The target, an AcrR family transcriptional regulator from Actinomycetospora: MTDVSSRPLRADAARNHRAIVAAAREAFEEVGPDVPLEEVARRAGVGPSTLYRRFGGRDELVNAVFSEYFVETVEPLFSRVGAEPDPGRAVAVLVEGIARAFVHQRGILRAAKDAGAFTPELVLRFVGPMHDLVERAKEQGAVRSDLEARDLPAVAHMLASIAAPFGSEVEPRTWDRYLAFLVDGLTAGAERTALPPLPPPPRAEVAERLGCSDRSRT

The starting design, a 64-residue minibinder: LKVKMKRPPNDEDYTRQADAVEDDAYDEIEELRREGSGAARARIRELIWFLRFWRVLRKILLQL

This is the structural model for those sequences.
Amino acid sequence: MTDVSSRPLRADAARNHRAIVAAAREAFEEVGPDVPLEEVARRAGVGPSTLYRRFGGRDELVNAVFSEYFVETVEPLFSRVGAEPDPGRAVAVLVEGIARAFVHQRGILRAAKDAGAFTPELVLRFVGPMHDLVERAKEQGAVRSDLEARDLPAVAHMLASIAAPFGSEVEPRTWDRYLAFLVDGLTAGAERTALPPLPPPPRAEVAERLGCSDRSRT
Amino acid sequence: LKVKMKRPPNDEDYTRQADAVEDDAYDEIEELRREGSGAARARIRELIWFLRFWRVLRKILLQL
Repeated sequence: MTDVSSRPLRADAARNHRAIVAAAREAFEEVGPDVPLEEVARRAGVGPSTLYRRFGGRDELVNAVFSEYFVETVEPLFSRVGAEPDPGRAVAVLVEGIARAFVHQRGILRAAKDAGAFTPELVLRFVGPMHDLVERAKEQGAVRSDLEARDLPAVAHMLASIAAPFGSEVEPRTWDRYLAFLVDGLTAGAERTALPPLPPPPRAEVAERLGCSDRSRT
Repeated sequence: LKVKMKRPPNDEDYTRQADAVEDDAYDEIEELRREGSGAARARIRELIWFLRFWRVLRKILLQL
């Protein structure tokens, strides 16, 4: 006697969870962040009521999908970056990884933005490692002394922009050309234009003084 | 009263939501300042780092 109907309920719930998350990720990329949840349920092979019962709503689903994306994509990138012994190369690996995420994971990033998934806690998880990398690269003379960690996502965004006019499949030599162009601009070298300072956030000067910043006063 | 919009329909709504994130961080900094503990000072430093980074990231996310 075959027992198709006797599967454990916990195993079925786990399969439904994985199916819904996978379908949502594909739907965010193909249709966009506003894809109807009924479409996600259809792609997952579940009823809409099952999806709502499992996740509660759009924002909860997006947060679950983004959490999986973070573990599967973002954490390995930072592990590769941390394992790179040359800090100049580690910066290049990071910039390319971020740029590829902006090109290939655009749907989940847009959905995460709309769902408010970029919390201070999430952002701080990668700001520290990025800062530490940039400071090490500056100490070793691998990158320009005026580089800031917050420049890296901006440079990655510039690189990613070449994919938008040409679709998601940029000819590899073209991609490599502009990656090299942008990364070379970050490296240490002779005769460089001084960078204007990046603006502080509003009220940052007041907050730093109130936080007992150890700066001398004139 | 709380903001009801979970998903901003346009750039102005996103900007208000992003501004609210900054305001909440500054409010937390003020509360932590009154506490004055070592843990509070460490958290303040983290929130200032978040704010510096957030000014760049929010603009990039607007463009996605």

The site was a largely helical surface of the target, with a nonpolar middle around V123, L124, V127 and P153. Target F102 and L109 lay toward one end and the loop from P201 to R203 toward the other, while R106, K113 and R150 added positive charge. The binder, an N-terminal loop followed by two helices, met this surface mainly with its second helix. Every structure here was predicted, and every binding outcome was inferred from those models rather than measured.

## Variant 1: E30A

E30, in the binder's first helix, formed a salt bridge with target R203. Its replacement by alanine left the modelled interaction about as strong as before. A30 had no lasting contact, suggesting that the ion pair had contributed little, as is common where water competes for the charges. The parent sequence, meaning the best design so far, changed only when a variant outperformed it, so E30 stayed.

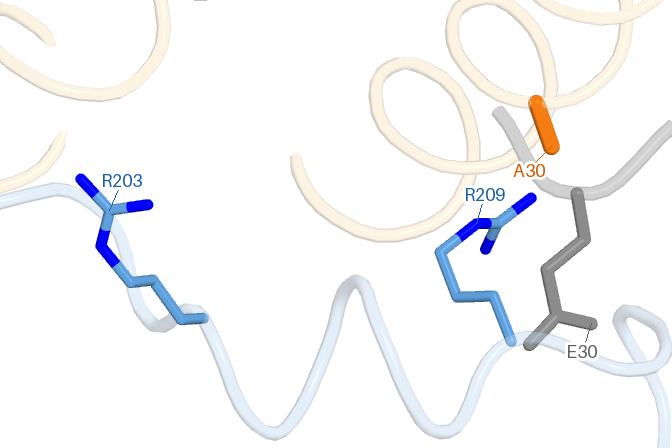
E30A near target R203 and R209, with the old side chain gray, the new one orange and target residues blue. Throughout, dashed lines are the polar contacts of just the one model drawn; the text goes by what most predictions agree on, which may be fewer bonds.

## Variant 2: R33E

This replacement reversed the charge of binder R33, a first-helix residue that only grazed the target from R209 to C212. The variant drew level with the parent sequence in the prediction. E33 gained a salt bridge with target R209, but it was probably too peripheral to matter.

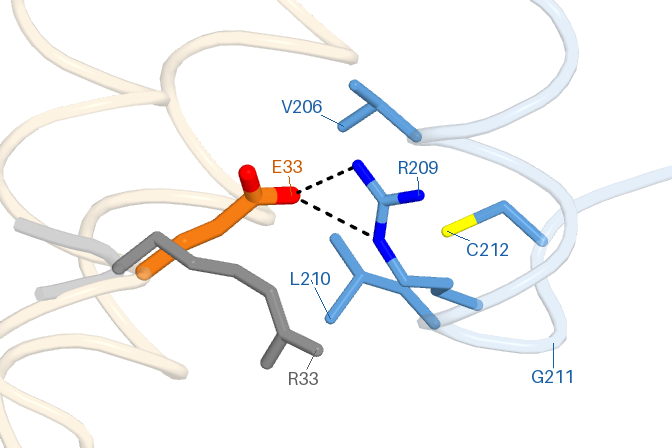
R33E beside target V206 and R209 to C212.

## Variant 3: L64A

The binder's last residue, L64, rested against target F102, R106 and L109 and made backbone hydrogen bonds to R106 and R110. With alanine there, the modelled interface deteriorated. The binder shifted, and A64 kept only the bond to R110. The leucine side chain appeared to anchor this end in a way that a methyl group could not.

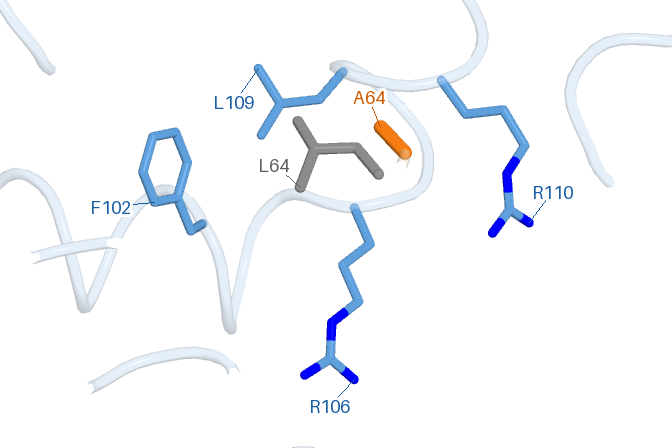
L64A with target F102, R106, L109 and R110.

## Variant 4: V56S

Serine replaced V56, a second-helix residue that lay against target R150. This variant underperformed in silico. S56 hardly reached the arginine, and the pose changed. Arginine offers a hydrocarbon stem as well as a charge, and valine probably covered that surface better than the small, polar serine.

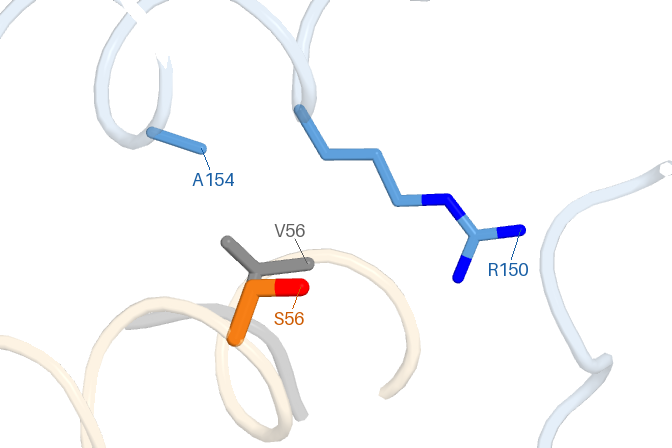
V56S next to target R150 and A154.

## Variant 5: L57R and I60M

Two second-helix residues changed together: L57, which touched target V123, and I60, which sat against target F102, P153 and H157. The variant came out far behind in the prediction. It could not be placed reliably on the target, so no new contacts could be read. Forcing arginine's charge onto a nonpolar surface was the likeliest cause, although the methionine may have shared the blame.

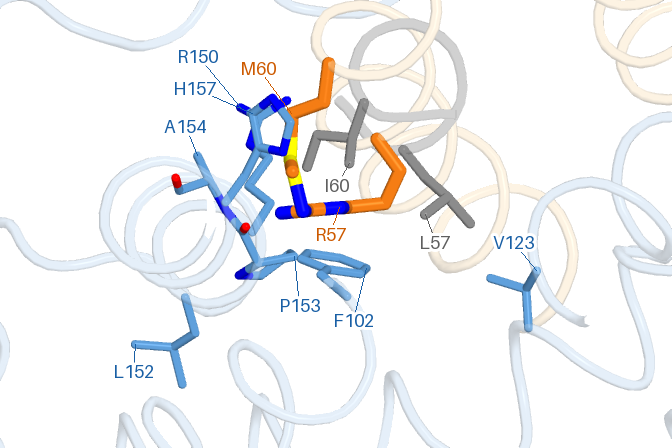
L57R and I60M laid onto the earlier design's pose, near target F102, V123, P153 and H157.

## Variant 6: E46F and F53V

In the second helix, E46 touched target L124, while F53 was set among target V123, F126, V127, M130, R150 and P153. Replacing both made the modelled interaction weaker. F46 still met L124, but V53 reached only V127 and R150. As the pose moved, binder R43 lost its salt bridge with target E121, and binder D11 approached the like-charged target D114. Valine may have underfilled the central patch, though neither replacement was tried alone.

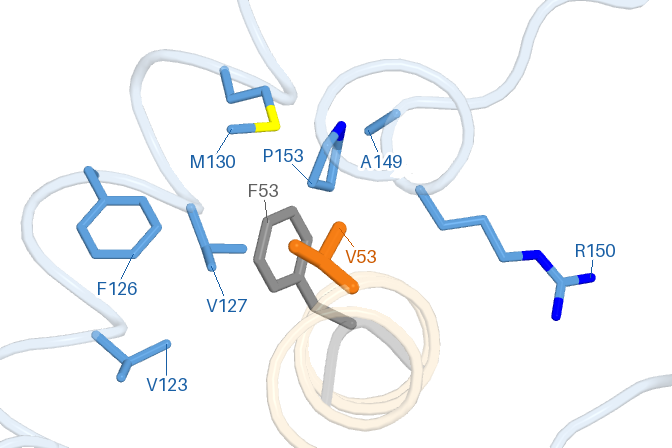
F53V among target V123, F126, V127, M130, R150 and P153.

## Variant 7: K6G and F53L

Leucine now replaced F53 in the same nonpolar patch, and glycine replaced binder K6, a loop residue that merely brushed target D59 and D114. The pair outperformed the parent sequence in silico, and both were carried forward. In an altered pose, L53 lay against target F126, V127, R150 and P153, G6 made no regular contact, and binder L51 left target P201. Leucine may have fitted more easily than the rigid ring while reaching farther than valine, but a more flexible loop could also have helped.

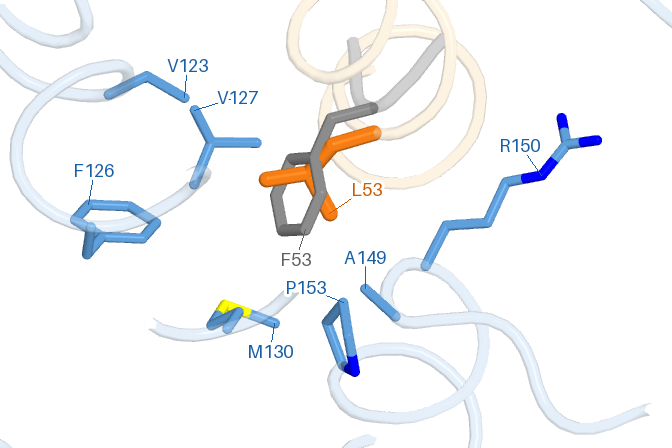
F53L with target F126, V127, R150, P153 and their neighbours.

## Variant 8: R43M

In the new parent sequence, second-helix R43 only skimmed target L124. Methionine here made no appreciable difference to the prediction. M43 found no steady partner, while binder W49 picked up target V127 and binder L64 stopped packing against target R110. Position 43 seemed to lie at the margin of the site.

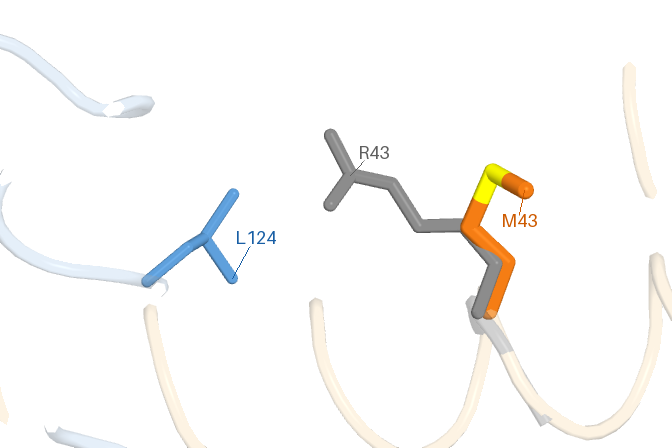
R43M near target L124.

## Variant 9: R52K

Binder R52, which leaned on target R150 and P201 from the second helix, became lysine. The modelled interface improved, and K52 entered the parent sequence. Lysine kept the same partners. Elsewhere, binder W49 gained target V127, and binder Y26 traded contact with target V206 for a hydrogen bond to the backbone of R203. A less bulky cation may have been easier to accommodate beside R150, but the local contacts did not explain the gain.

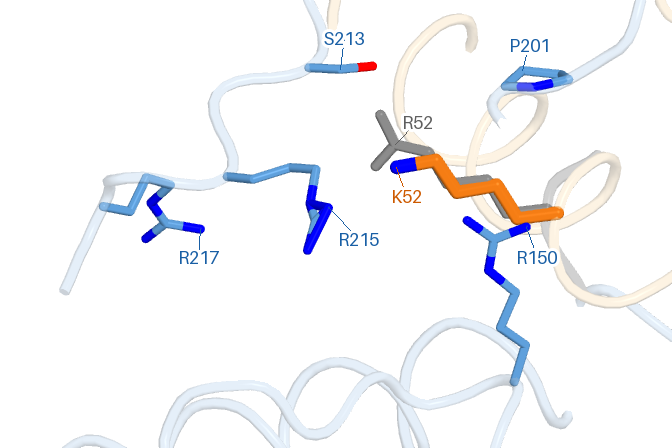
R52K with target R150, P201, S213, R215 and R217.

## Variant 10: W49L

From the second helix, W49 spanned target V127, G128 and H131. A leucine in its place came out neither ahead nor behind in the prediction. L49 touched only H131, and binder Y26 lost its bond to target R203. The extra surface covered by the indole was apparently dispensable.

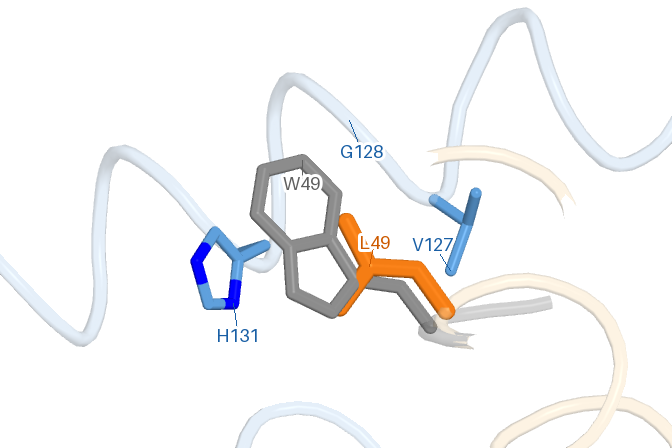
W49L facing target V127, G128 and H131.

## Variant 11: I48W and K52R

Tryptophan replaced second-helix I48, which touched target A207 and C212, and binder K52, against target R150 and P201, reverted to arginine. The modelled interaction was essentially unchanged. W48 met P201 and A207, while R52 brought its charge close to that of R150. Among other changes, binder R7 gained a salt bridge with target D59. Since lysine had beaten arginine as a single replacement, the tryptophan may have offset a cost of the reversion.

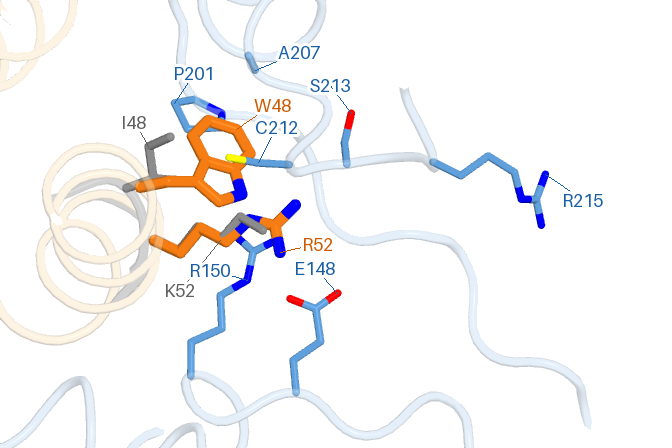
I48W and K52R near target R150, P201, A207 and C212.

## Variant 12: R45V

Binder R45 belonged to the second helix but had no persistent contact with the target. The valine variant matched the parent sequence in silico. V45 was equally unengaged, which probably explained why losing the charge mattered so little.

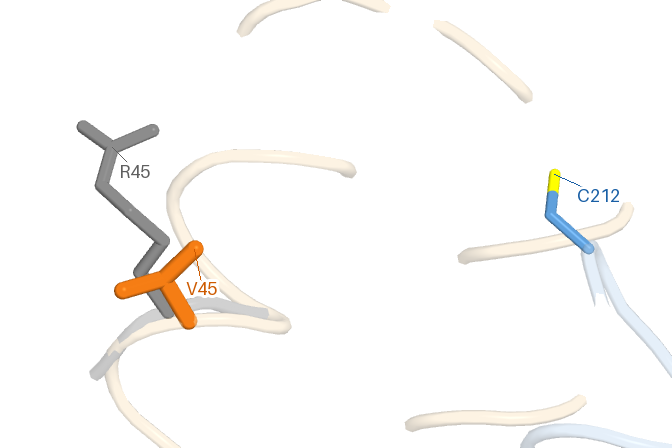
R45V with target C212.

## Variant 13: L1K

Lysine replaced the binder's first residue, L1, which had no settled partner on the target. The prediction stayed about the same. K1 also remained free, as might be expected at a mobile chain end, and a new contact between binder Y26 and target V206 brought no evident benefit.

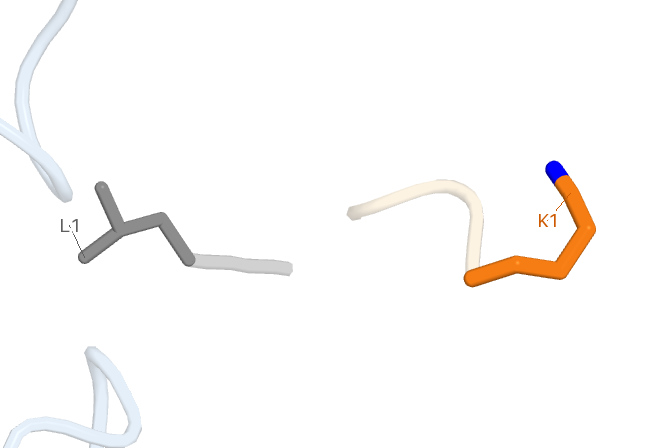
L1K with the old binder laid onto the new pose and no target residue close enough to draw.

## Variant 14: L1I

The same unattached leucine was next exchanged for its isomer, isoleucine. The modelled interface neither improved nor deteriorated. I1 made no stable contact, although binder W49 gained a hydrogen bond to target H131. In this parent sequence, the terminus seemed indifferent to both charge and branching.

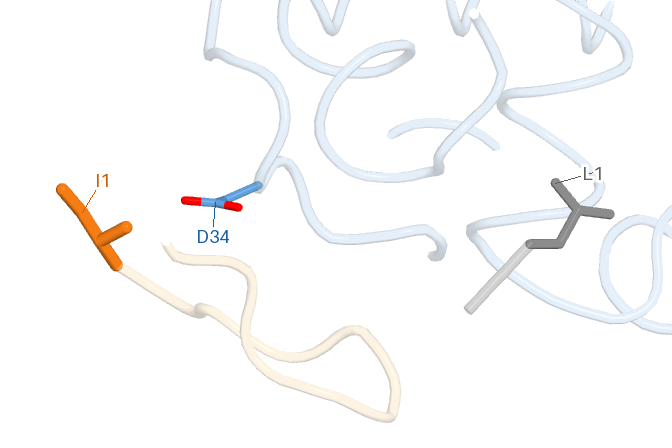
L1I near target D34, with the old binder laid onto the new pose.

## Variant 15: I48E and L61Y

These second-helix replacements removed I48 from target A207 and C212, and L61 from target K113 and F118. The variant came out behind in the prediction. E48 held no contact, whereas Y61 kept leucine's partners, spread onto target T119, P120 and V123, and hydrogen-bonded to K113 and the F118 backbone. The binder moved, gaining a salt bridge from its D11 to target K113 but losing contacts made by its P9, V21 and Y26. Either lost nonpolar packing at 48 or displacement by the larger tyrosine could have outweighed the added contacts.

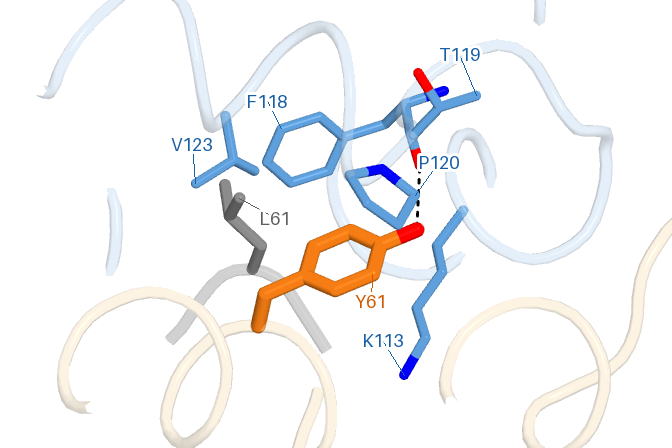
L61Y with target K113, F118, T119, P120 and V123, the old binder laid onto the new pose.

## Variant 16: P8A

P8, in the binder's N-terminal loop, had no consistent contact with the target. With alanine, the modelled interaction got stronger, and the replacement was kept. A8 formed a backbone-to-backbone hydrogen bond with target D114. In the adjusted pose, binder L1 and E46 reached target L124 and binder M5 met target G116, while binder P9, L53 and W54 left target D114, R150 and F118, respectively. Proline restricts the backbone and lacks an amide hydrogen, so its removal plausibly let the loop settle and bond to the target.

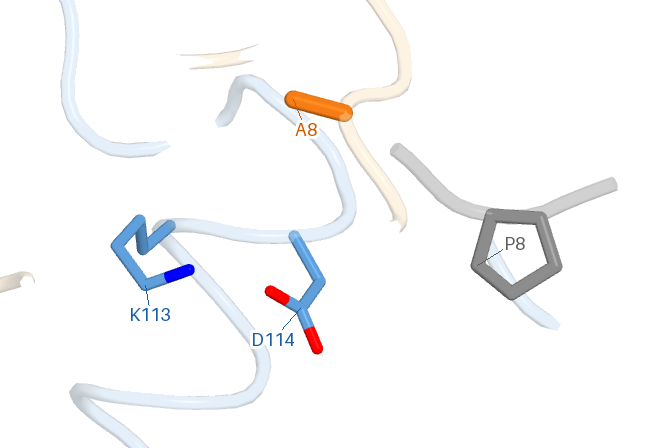
P8A beside target K113 and D114, with the old binder laid onto the new pose.

## Variant 17: L53H

Histidine replaced binder L53, by then nestled among target V123, V127, M130 and P153. The modelled interface deteriorated sharply. H53 touched only V127 and R150, the binder shifted, and the target contacts of its L1, M5 and A8 disappeared. A polar ring was probably costly to bury among side chains that offered it no good hydrogen-bond partner.

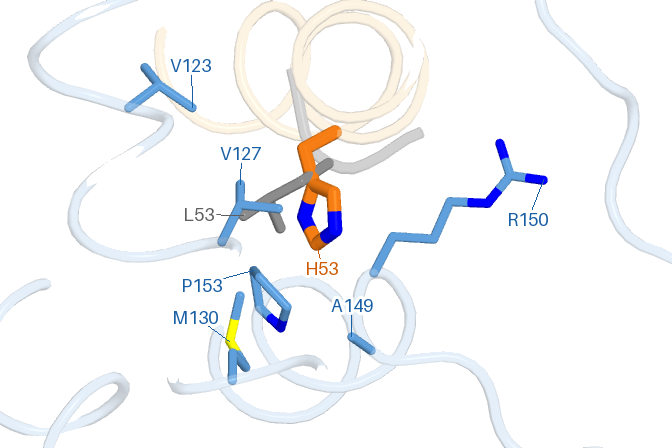
L53H among target V123, V127, M130, R150 and P153.

## Variant 18: R7N

Binder R7, in the N-terminal loop, formed a salt bridge with target D59. The asparagine variant performed on a par with the parent sequence in silico. N7 hydrogen-bonded to the same aspartate, suggesting that a neutral polar contact could stand in for the ion pair.

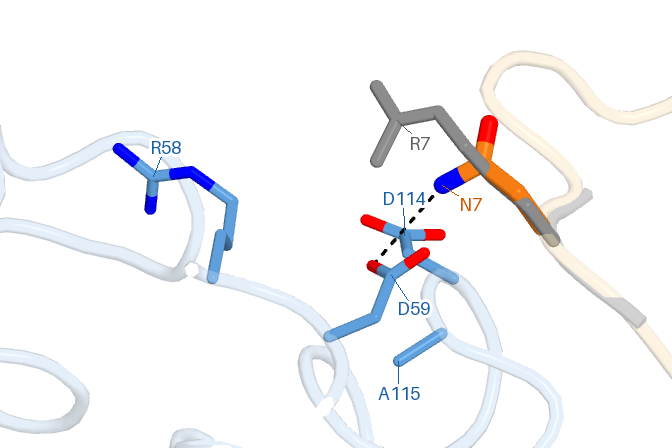
R7N with target R58, D59, D114 and A115.

## The resulting design

Variant 16, carrying K6G, P8A, R52K and F53L, was the best overall and came out far ahead of the starting design in the prediction.

Its sequence: LKVKMGRAPNDEDYTRQADAVEDDAYDEIEELRREGSGAARARIRELIWFLKLWRVLRKILLQL

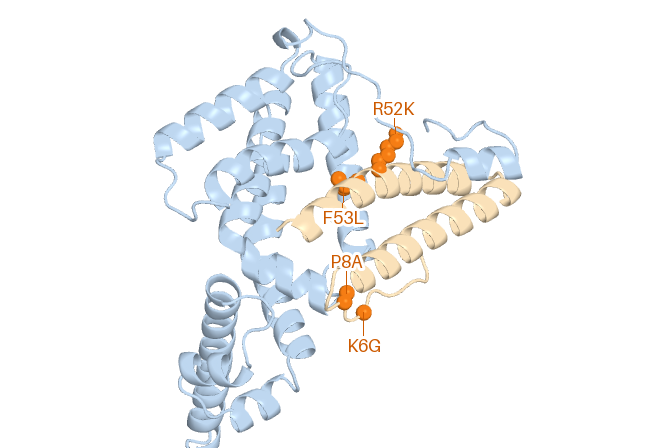
The whole final complex, with the target pale blue, the binder pale orange and side chains that differ from the start as orange spheres.

The predictions favored a nonpolar face along the binder's second helix and C-terminus. Leucine at 53 covered target V123, V127, M130 and P153, valine at 56 lay against target R150, and leucine at 64 anchored the end on target F102 and L109. Binder L57, I60 and L61 completed that face, although they were changed only in double replacements. At the edges, the models preferred lysine to arginine at binder position 52, and alanine to proline at 8, where the backbone could bond to target D114.

The changes to avoid, by these predictions, were a polar ring at binder position 53 and smaller side chains at 56 or 64. With less certainty, the same held for valine at 53, a charge at 48 or 57, and tyrosine at 61. Binder positions 1, 7, 30, 33, 43, 45 and 49 tolerated the replacements tried, and outlying salt bridges counted for little beside a well-fitted nonpolar centre.